The starting design is a 92-residue minibinder that lays its third and fourth helices, and the loop before them, against a bacterial NrdH-redoxin.

Target sequence: MATAKKKQPRVIIFTTPTCTYCRAAKRYLRQRGIRFKDVDVSRDPAAARDMVRRSGQSGVPVLDIGGKIVVGFNREKIDRLLGLK

Starting binder sequence: SKKEKEKARKDYKEMLKVNKEIYESIPNPSKELVKRYKEIEKLLKEREKKGIPPKNSENSKDAVEVYREEAKKASPKEKEETLKEFLEFSAQ

Structure prediction before any mutation:
């Protein structure tokens, strides 16, 4: 189904190479045509600290959608923040 | 935690179902894929029987559906790659 042309918010996903739920989340975003930045926190200590400070946890995935944090692969919250159905 | 074991069993049944659905949709799967599928099928049945909670089980249903939807749209070659990744997701 063709997606709306409305400008999407900025999406950042904090990941590690071995995170299976991170891979699932990225597949979902691609399926929905959502552009995102993948930040590998295993290679970026500053990003890891930022993720923990903003999310309250060290586990991945953590998504930053337009400045709002989603902990884990939670499709309902992701859809709501992105305006998807 | 009898309730947690029941949820774990339900989650593993869903993983088994979706893994099987994708596997059966692949014509002439590679020998590597056949071997890995059988290994993971056995592993998941054992976990289901024991009621061992999957890792990060709260989000497992959403992830399983992502793989199922991707495989439906995939070419035969892409189905094999999708299943390989979903088998590793299932095995975690």
């Amino acid at each position: 189904m063709a997606t709306a042309k409305k400008k999407q918010p900025r999406v950042i996903i904090f990941t590690t190479p071995t995170c299976t739920y991170c891979r699932a989340a990225k597949r979902y975003l691609r399926q929905r045509g959502i552009r995102f930045k993948d930040v590998d926190v295993s290679r970026d200590p500053a990003a890891a600290r930022d993720m923990v400070r903003r999310s309250g946890q060290s586990g991945v995935p953590v998504l930053d959608i337009g400045g709002k944090i989603v902990v884990g692969f939670n499709r309902e919250k992701i859809d709501r923040l992105l305006g998807l159905k | 935690s009898k309730k947690e074991k029941e949820k774990a069993r339900k989650d593993y049944k869903e993983m088994l179902k979706v893994n099987k659905e994708i596997y059966e949709s692949i014509p002439n799967p590679s020998k590597e894929l056949v071997k890995r599928y059988k290994e993971i099928e056995k592993l998941l049945k054992e976990r289901e029987k024991k009621g061992i909670p999957p890792k990060n089980s709260e989000n497992s249903k959403d992830a399983v559906e992502v793989y199922r939807e991707e495989a439906k749209k995939a070419s035969p070659k892409e189905k094999e790659e999708t299943l390989k990744e979903f088998l590793e997701f299932s095995a975690q």

The binder covers the target's aromatic Y21, Y28 and F73 and reaches its positively charged R23, R27 and R75. All structures and effects on binding here come from computation, with no experiment behind them. Each design is compared with the baseline, the best design so far, and mutations always refer to the binder.

## Position 55

The binder's loop residue K55 makes a backbone hydrogen bond with target Y21. What does K55→F do?

Predicted affinity decreases. The model cannot place this design reliably, so the cause is unclear, particularly as a backbone bond does not need a lysine side chain.

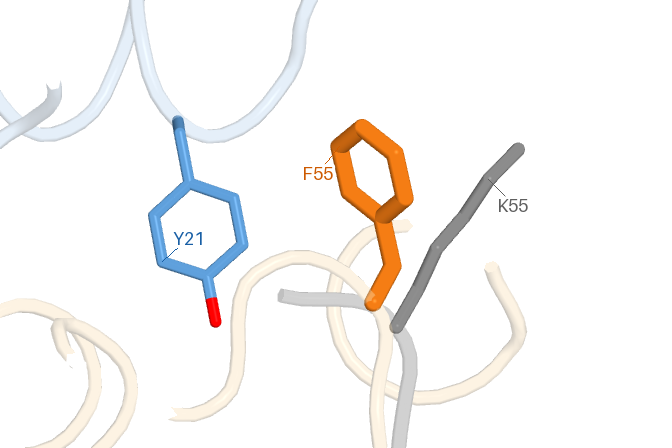
K55→F beside target Y21, with the old side chain in gray, the new one in orange and the target in blue. Dashes in these pictures mark polar contacts in a single prediction; the text follows the consensus of the predictions, so the two can differ.

## Positions 69 and 85

Binder E69 grazes target Q31 and R75, while E85 rests against R23 and R27 and forms a salt bridge with R27. How does E69→R/E85→M fare?

Computed binding goes down, and the docking is uncertain. Removing two negative charges and adding a positive one probably suits this arginine-rich surface poorly.

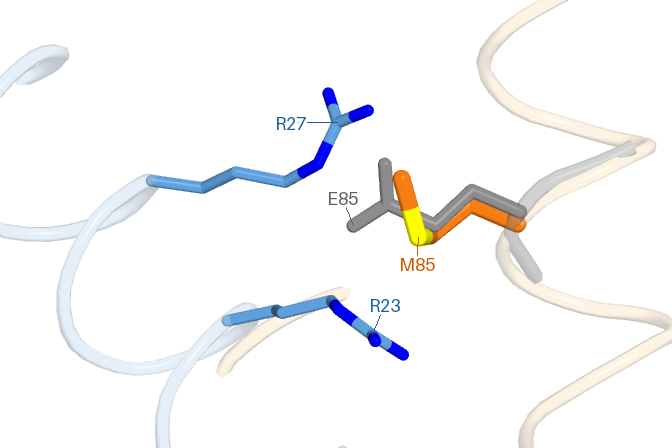
E85→M near target R23 and R27, overlaid on the earlier pose.

## Positions 60 and 92

Binder S60 has a backbone hydrogen bond with target Y21, and the terminal Q92 hydrogen-bonds to T20. What follows from S60→E/Q92→T?

Predicted affinity is about the same, so the baseline stays. These polar replacements seem tolerable together, though no dependable pose shows what they touch.

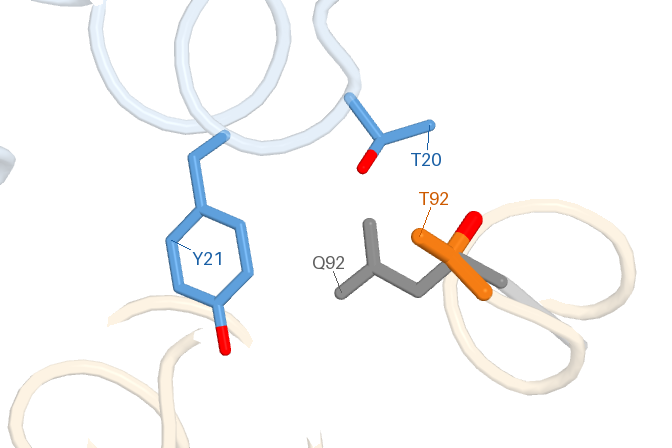
Q92→T with target T20 and Y21.

## Positions 55 and 92

K55→L/Q92→E alters the binder residues that hydrogen-bond to target Y21 and T20, respectively. Is that expected to help or hurt?

It is expected to hurt. The binding geometry is unresolved, and either mutation could be responsible, although both hydrophobic replacements for K55 have now appeared in designs predicted to be weaker.

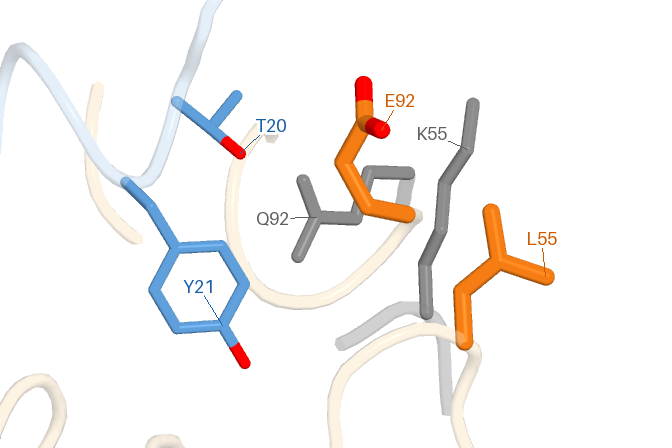
Q92→E and K55→L near target T20 and Y21.

## Positions 56 and 89

Binder N56 lies against target Y21 and makes a backbone hydrogen bond with it, while F89 covers T20 and Y21. What happens with N56→G/F89→T?

Computed binding falls, with no trustworthy placement. Both side chains shrink, which may leave the target's tyrosine poorly covered, and glycine could also loosen the loop.

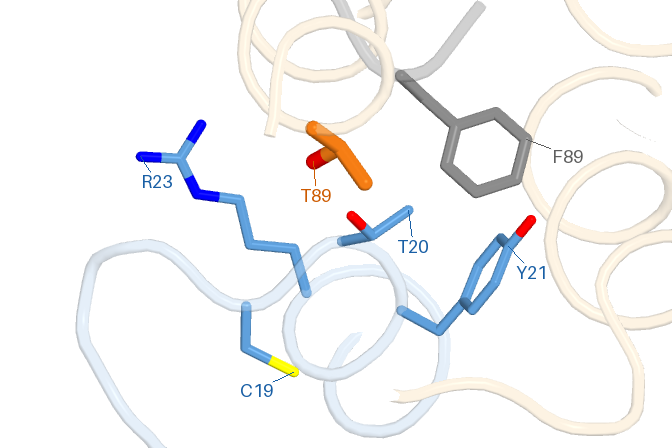
F89→T beside target C19, T20, Y21 and R23.

## Positions 67 and 89

Y67→E/F89→L replaces the binder rings that lean on target R27 and on T20 and Y21, respectively. Which way does the prediction move?

Predicted affinity decreases, and the arrangement of the complex is in doubt. Glutamate could in principle pair with arginine, but losing two broad aromatic surfaces may cost more.

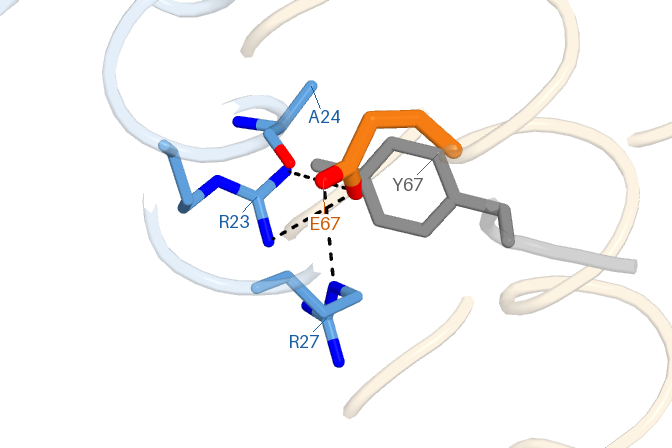
Y67→E facing target R23, A24 and R27.

## Positions 69 and 89

Binder E69 lies at the fringe of target Q31 and R75, and F89 sits on T20 and Y21. What is the effect of E69→D/F89→Q?

The pair is expected to hurt and yields no reliable pose. Aspartate keeps the charge with less reach, while glutamine gives up a hydrophobic ring. The repeated losses make F89 a suspect, but it has never been changed alone.

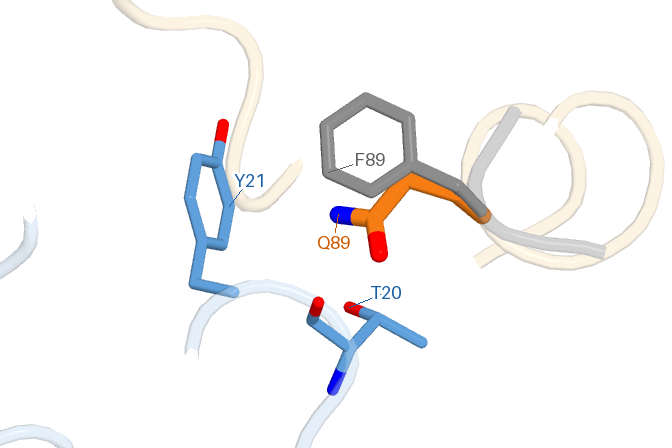
F89→Q near target T20 and Y21, overlaid on the earlier pose.

## Position 92

The binder's Q92 hydrogen-bonds to target T20. How does Q92→K compare?

Computed binding goes down, and the new contacts cannot be established. Lysine may replace that bond poorly, or its charge may be unwelcome on a positive face. The earlier threonine design suggests that glutamine itself is not essential.

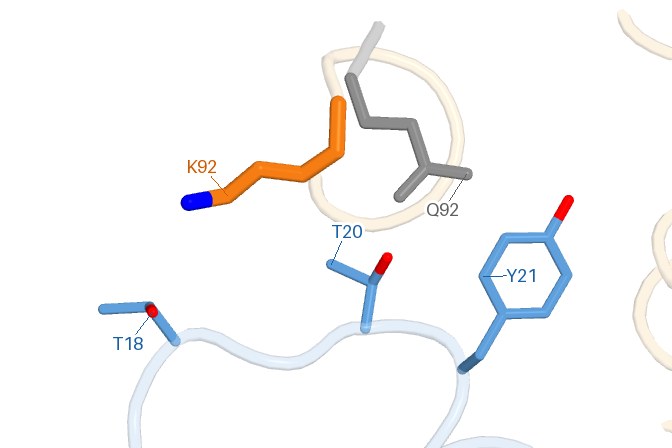
Q92→K near target T18, T20 and Y21.

## Positions 66 and 85

Binder V66 nestles among target R27, Y28 and F73, with a backbone hydrogen bond to Q31. E85 touches R23 and pairs with R27. What does V66→I/E85→D do?

Predicted affinity drops, leaving the pose uncertain. Even conservative mutations change the fit: isoleucine may crowd its site, or aspartate may fall short of R27.

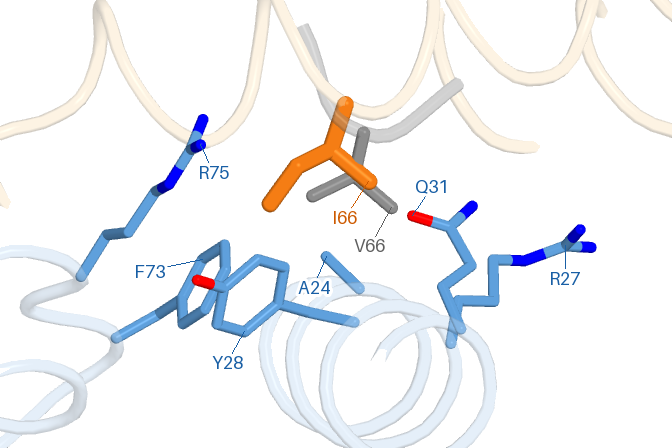
V66→I among target A24, R27, Y28, Q31, F73 and R75.

## Position 82

T82, in the binder's fourth helix, only brushes target R27. What comes of T82→I?

Predicted affinity increases greatly, and this design becomes the baseline. I82 still hardly reaches R27. Elsewhere, binder Y67 gains contact with target A24, while K55's backbone bond and N59's packing with Y21 disappear.

Direct contacts do not explain so large a gain. Isoleucine favors helices more than threonine does and may steady this part of the binder.

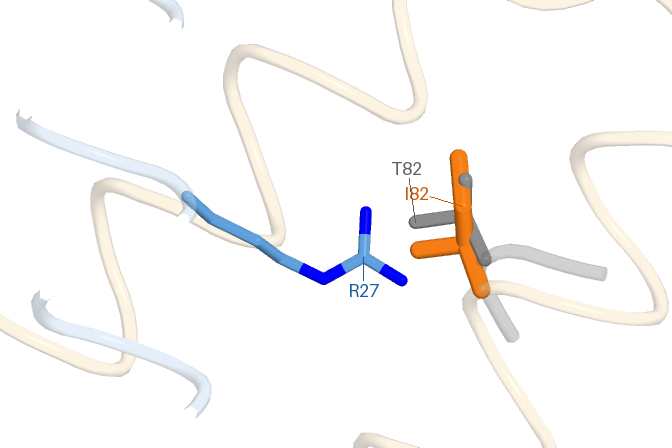
T82→I near target R27.

## Positions 59 and 85

Binder N59 now rests on target F73 and hydrogen-bonds to its backbone, while E85 touches R23 and bridges to R27. How does N59→Y/E85→Y fare?

Computed binding goes down sharply, with no credible docking. The bulky tyrosines probably cannot reproduce asparagine's short-range hydrogen bond or glutamate's charge pairing.

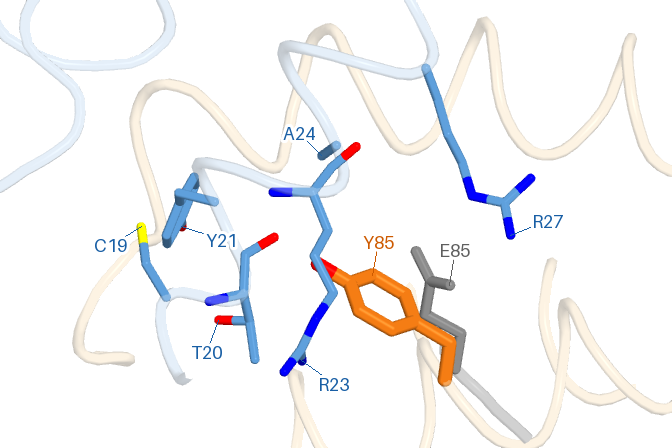
E85→Y near target R23, A24 and R27, overlaid on the earlier pose.

## Positions 70 and 89

Binder E70 lies along target R27 in a salt bridge, and F89 covers T20 and Y21. What is expected of E70→K/F89→L?

It is expected to hurt badly, and the model settles on no convincing pose. Lysine probably turns attraction to R27 into repulsion, though the missing ring at 89 may share the blame.

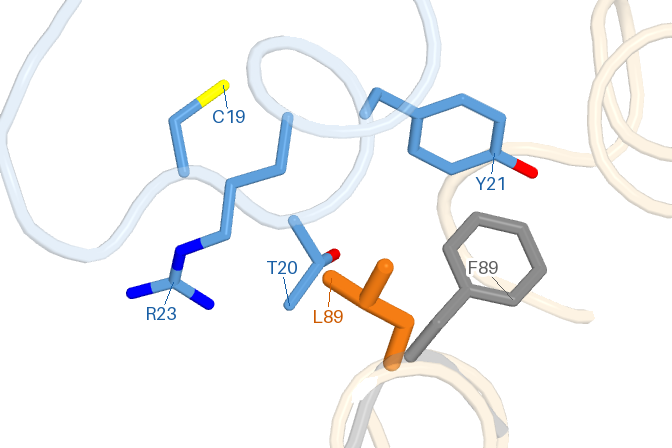
F89→L near target C19, T20, Y21 and R23, overlaid on the earlier pose.

## Positions 57 and 63

Binder S57 has no lasting contact with the target, while A63 sits against its Y21 and F73. What happens with S57→H/A63→V?

Predicted affinity increases, and both mutations join the baseline. V63 keeps those contacts and adds target A24, whereas H57 just grazes Y21. Binder D62 gains a salt bridge to target R75, and E65 comes to rest against that arginine. Valine plausibly fills the hydrophobic patch better, but its share is not isolated.

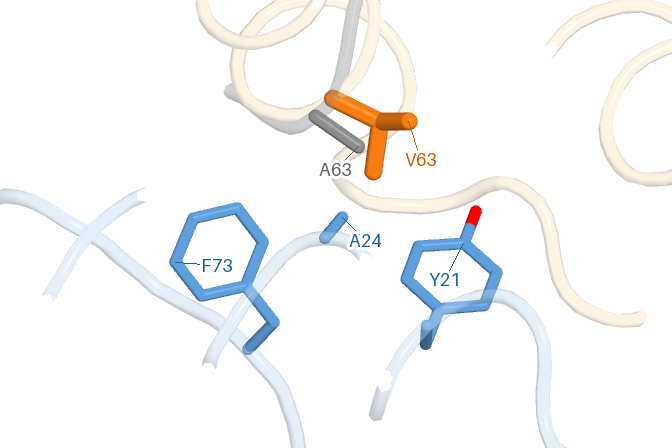
A63→V against target Y21, A24 and F73.

## Positions 25 and 85

Binder S25, in the first helix, makes no consistent target contact, while E85 meets target R23 and pairs with R27. What does S25→G/E85→F do?

Computed binding falls steeply, and the placement is unreliable. Phenylalanine cannot form the salt bridge, and glycine may also weaken the first helix.

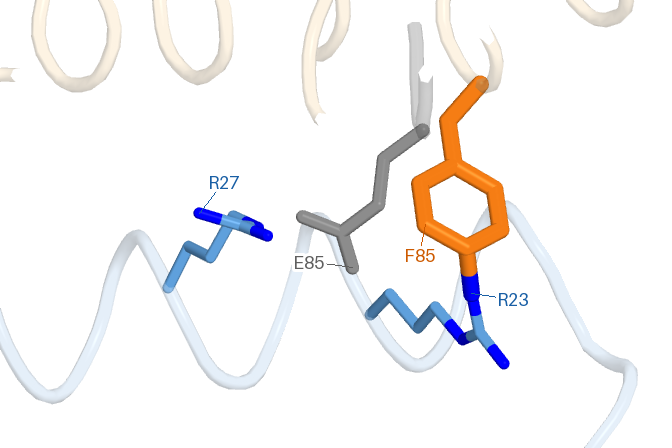
E85→F beside target R23 and R27.

## Positions 85 and 88

E85→Y/E88→L changes the binder glutamate that touches target R23 and bridges to R27, along with one that skims T20. Where does predicted affinity go?

It decreases greatly, with no well-defined complex. Losing two acids near the target's arginines is a likely cause, and every design with a ring at 85 has suffered a large predicted loss.

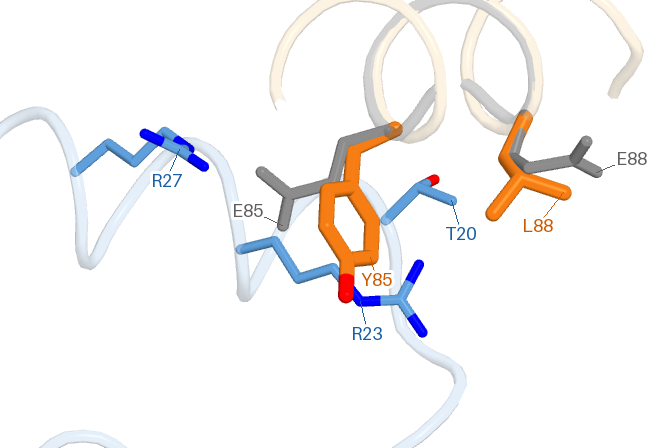
E85→Y and E88→L near target T20, R23 and R27, overlaid on the earlier pose.

## Positions 44 and 66

Binder L44, in the second helix, has no regular target contact. V66 touches target R27, Y28 and F73 and makes a backbone hydrogen bond with Q31. How does L44→V/V66→T compare?

Computed binding goes up, making this the new baseline. V44 stays off the interface. T66 keeps R27 and Y28, gives up F73 and Q31, and hydrogen-bonds to R75. Binder E69 gains a salt bridge with R75, as D62 loses its own and E65 loses its packing there.

Threonine offers valine's shape with a hydroxyl, which may suit this partly polar site, although V44 could contribute through the fold.

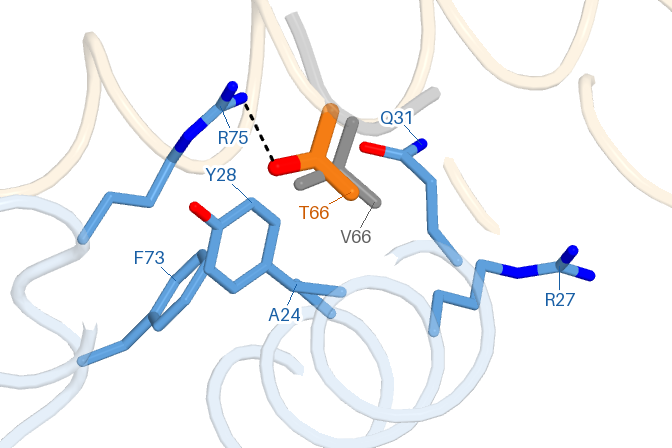
V66→T among target A24, R27, Y28, Q31, F73 and R75.

## Position 90

S90, near the binder's end, has no persistent contact with the target. What does S90→M change?

Predicted affinity holds about level, and the mutation is not kept. Methionine does not engage the target either, so its added hydrophobic surface apparently goes unused.

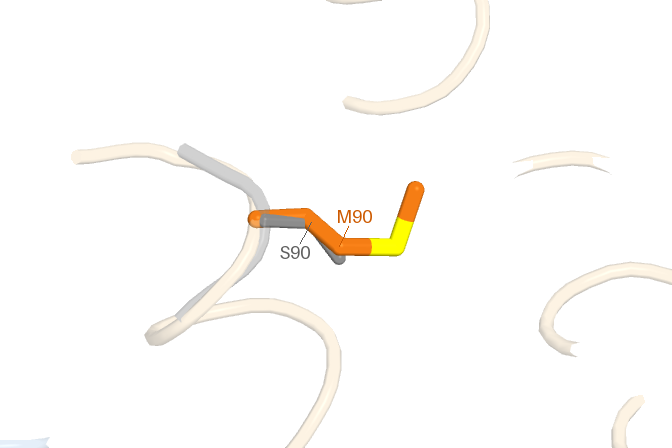
S90→M, with no target residue close enough to show.

## Positions 85 and 88 again

Binder E85 lies against target R23 and R27, forming a salt bridge with the latter, and E88 lightly touches T20. What follows from E85→L/E88→Q?

Computed binding goes down, and the binder adopts a different pose. L85 now skims target V41, A48, M51 and S58, while Q88 finds no stable partner. The shift suggests that the acids, probably E85 above all, help hold the original orientation.

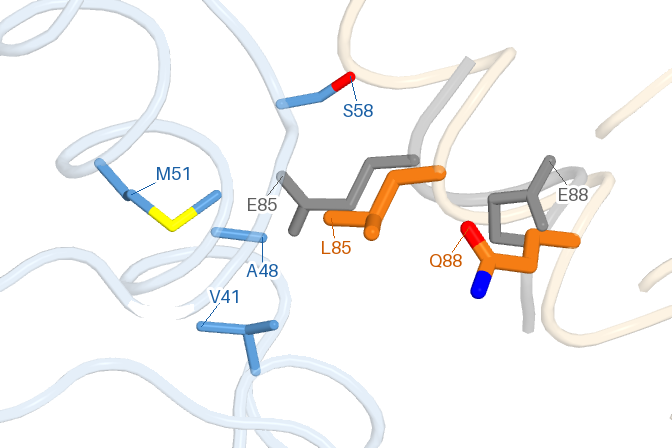
E85→L and E88→Q near target V41, A48, M51 and S58, with the old binder overlaid on the new pose.

## Positions 31 and 83

Neither K31 in the binder's second helix nor L83 in its fourth keeps contact with the target. What is the effect of K31→E/L83→N?

Predicted affinity is essentially unchanged, so the baseline stands. Both new residues remain off the interface. Binder N56 loses its packing against target Y21, and E85 its packing against R23, apparently at little net cost.

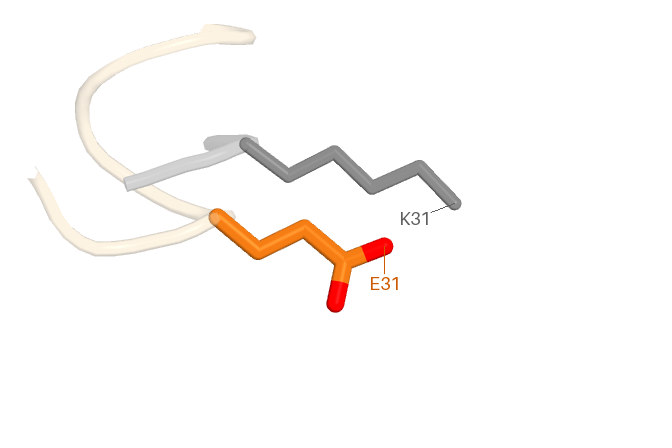
K31→E, with no target residue near enough to show.

## What the predictions favor

The best design carries L44→V/S57→H/A63→V/V66→T/T82→I. Its predicted affinity is far above that of the start, and its interface is modelled with confidence.

Final binder sequence: SKKEKEKARKDYKEMLKVNKEIYESIPNPSKELVKRYKEIEKLVKEREKKGIPPKNHENSKDVVETYREEAKKASPKEKEEILKEFLEFSAQ

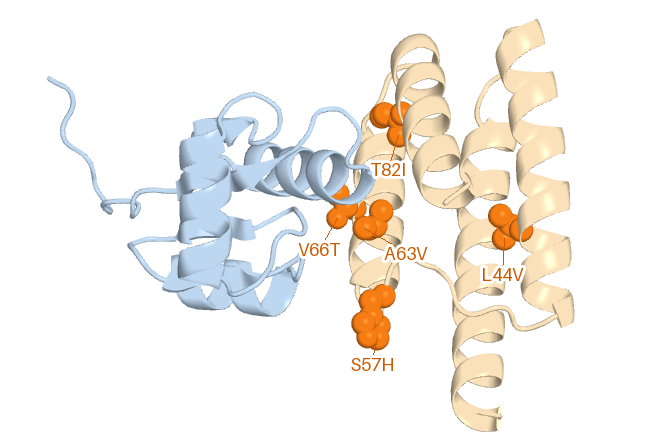
The final complex, with the target in pale blue, the binder in pale orange and the mutated side chains as orange spheres.

The predictions favor hydrophobic cover for the target's Y21, A24 and F73, surrounded by polar partners for its arginines. On the binder, that means a compact valine at 63, a tyrosine at 67 against A24 and R27, and a phenylalanine at 89 over T20 and Y21. Glutamates at 70 and 85 pair with target R27, and another at 69 pairs with R75.

Short polar residues complete the fit: N56 rests on target Y21, N59 and D62 hydrogen-bond to the backbone of F73 and R75, and T66 offers a hydroxyl to R75. A neutral polar residue at 92 suits target T20. Isoleucine is strongly favored over threonine at 82, probably for indirect reasons.

The changes to avoid are positive charges facing the arginines, replacing E85, giving up the ring at 89 and a phenylalanine at 55. Most of these warnings come from paired mutations with uncertain poses, so they describe predicted trends more firmly than the worth of any single residue.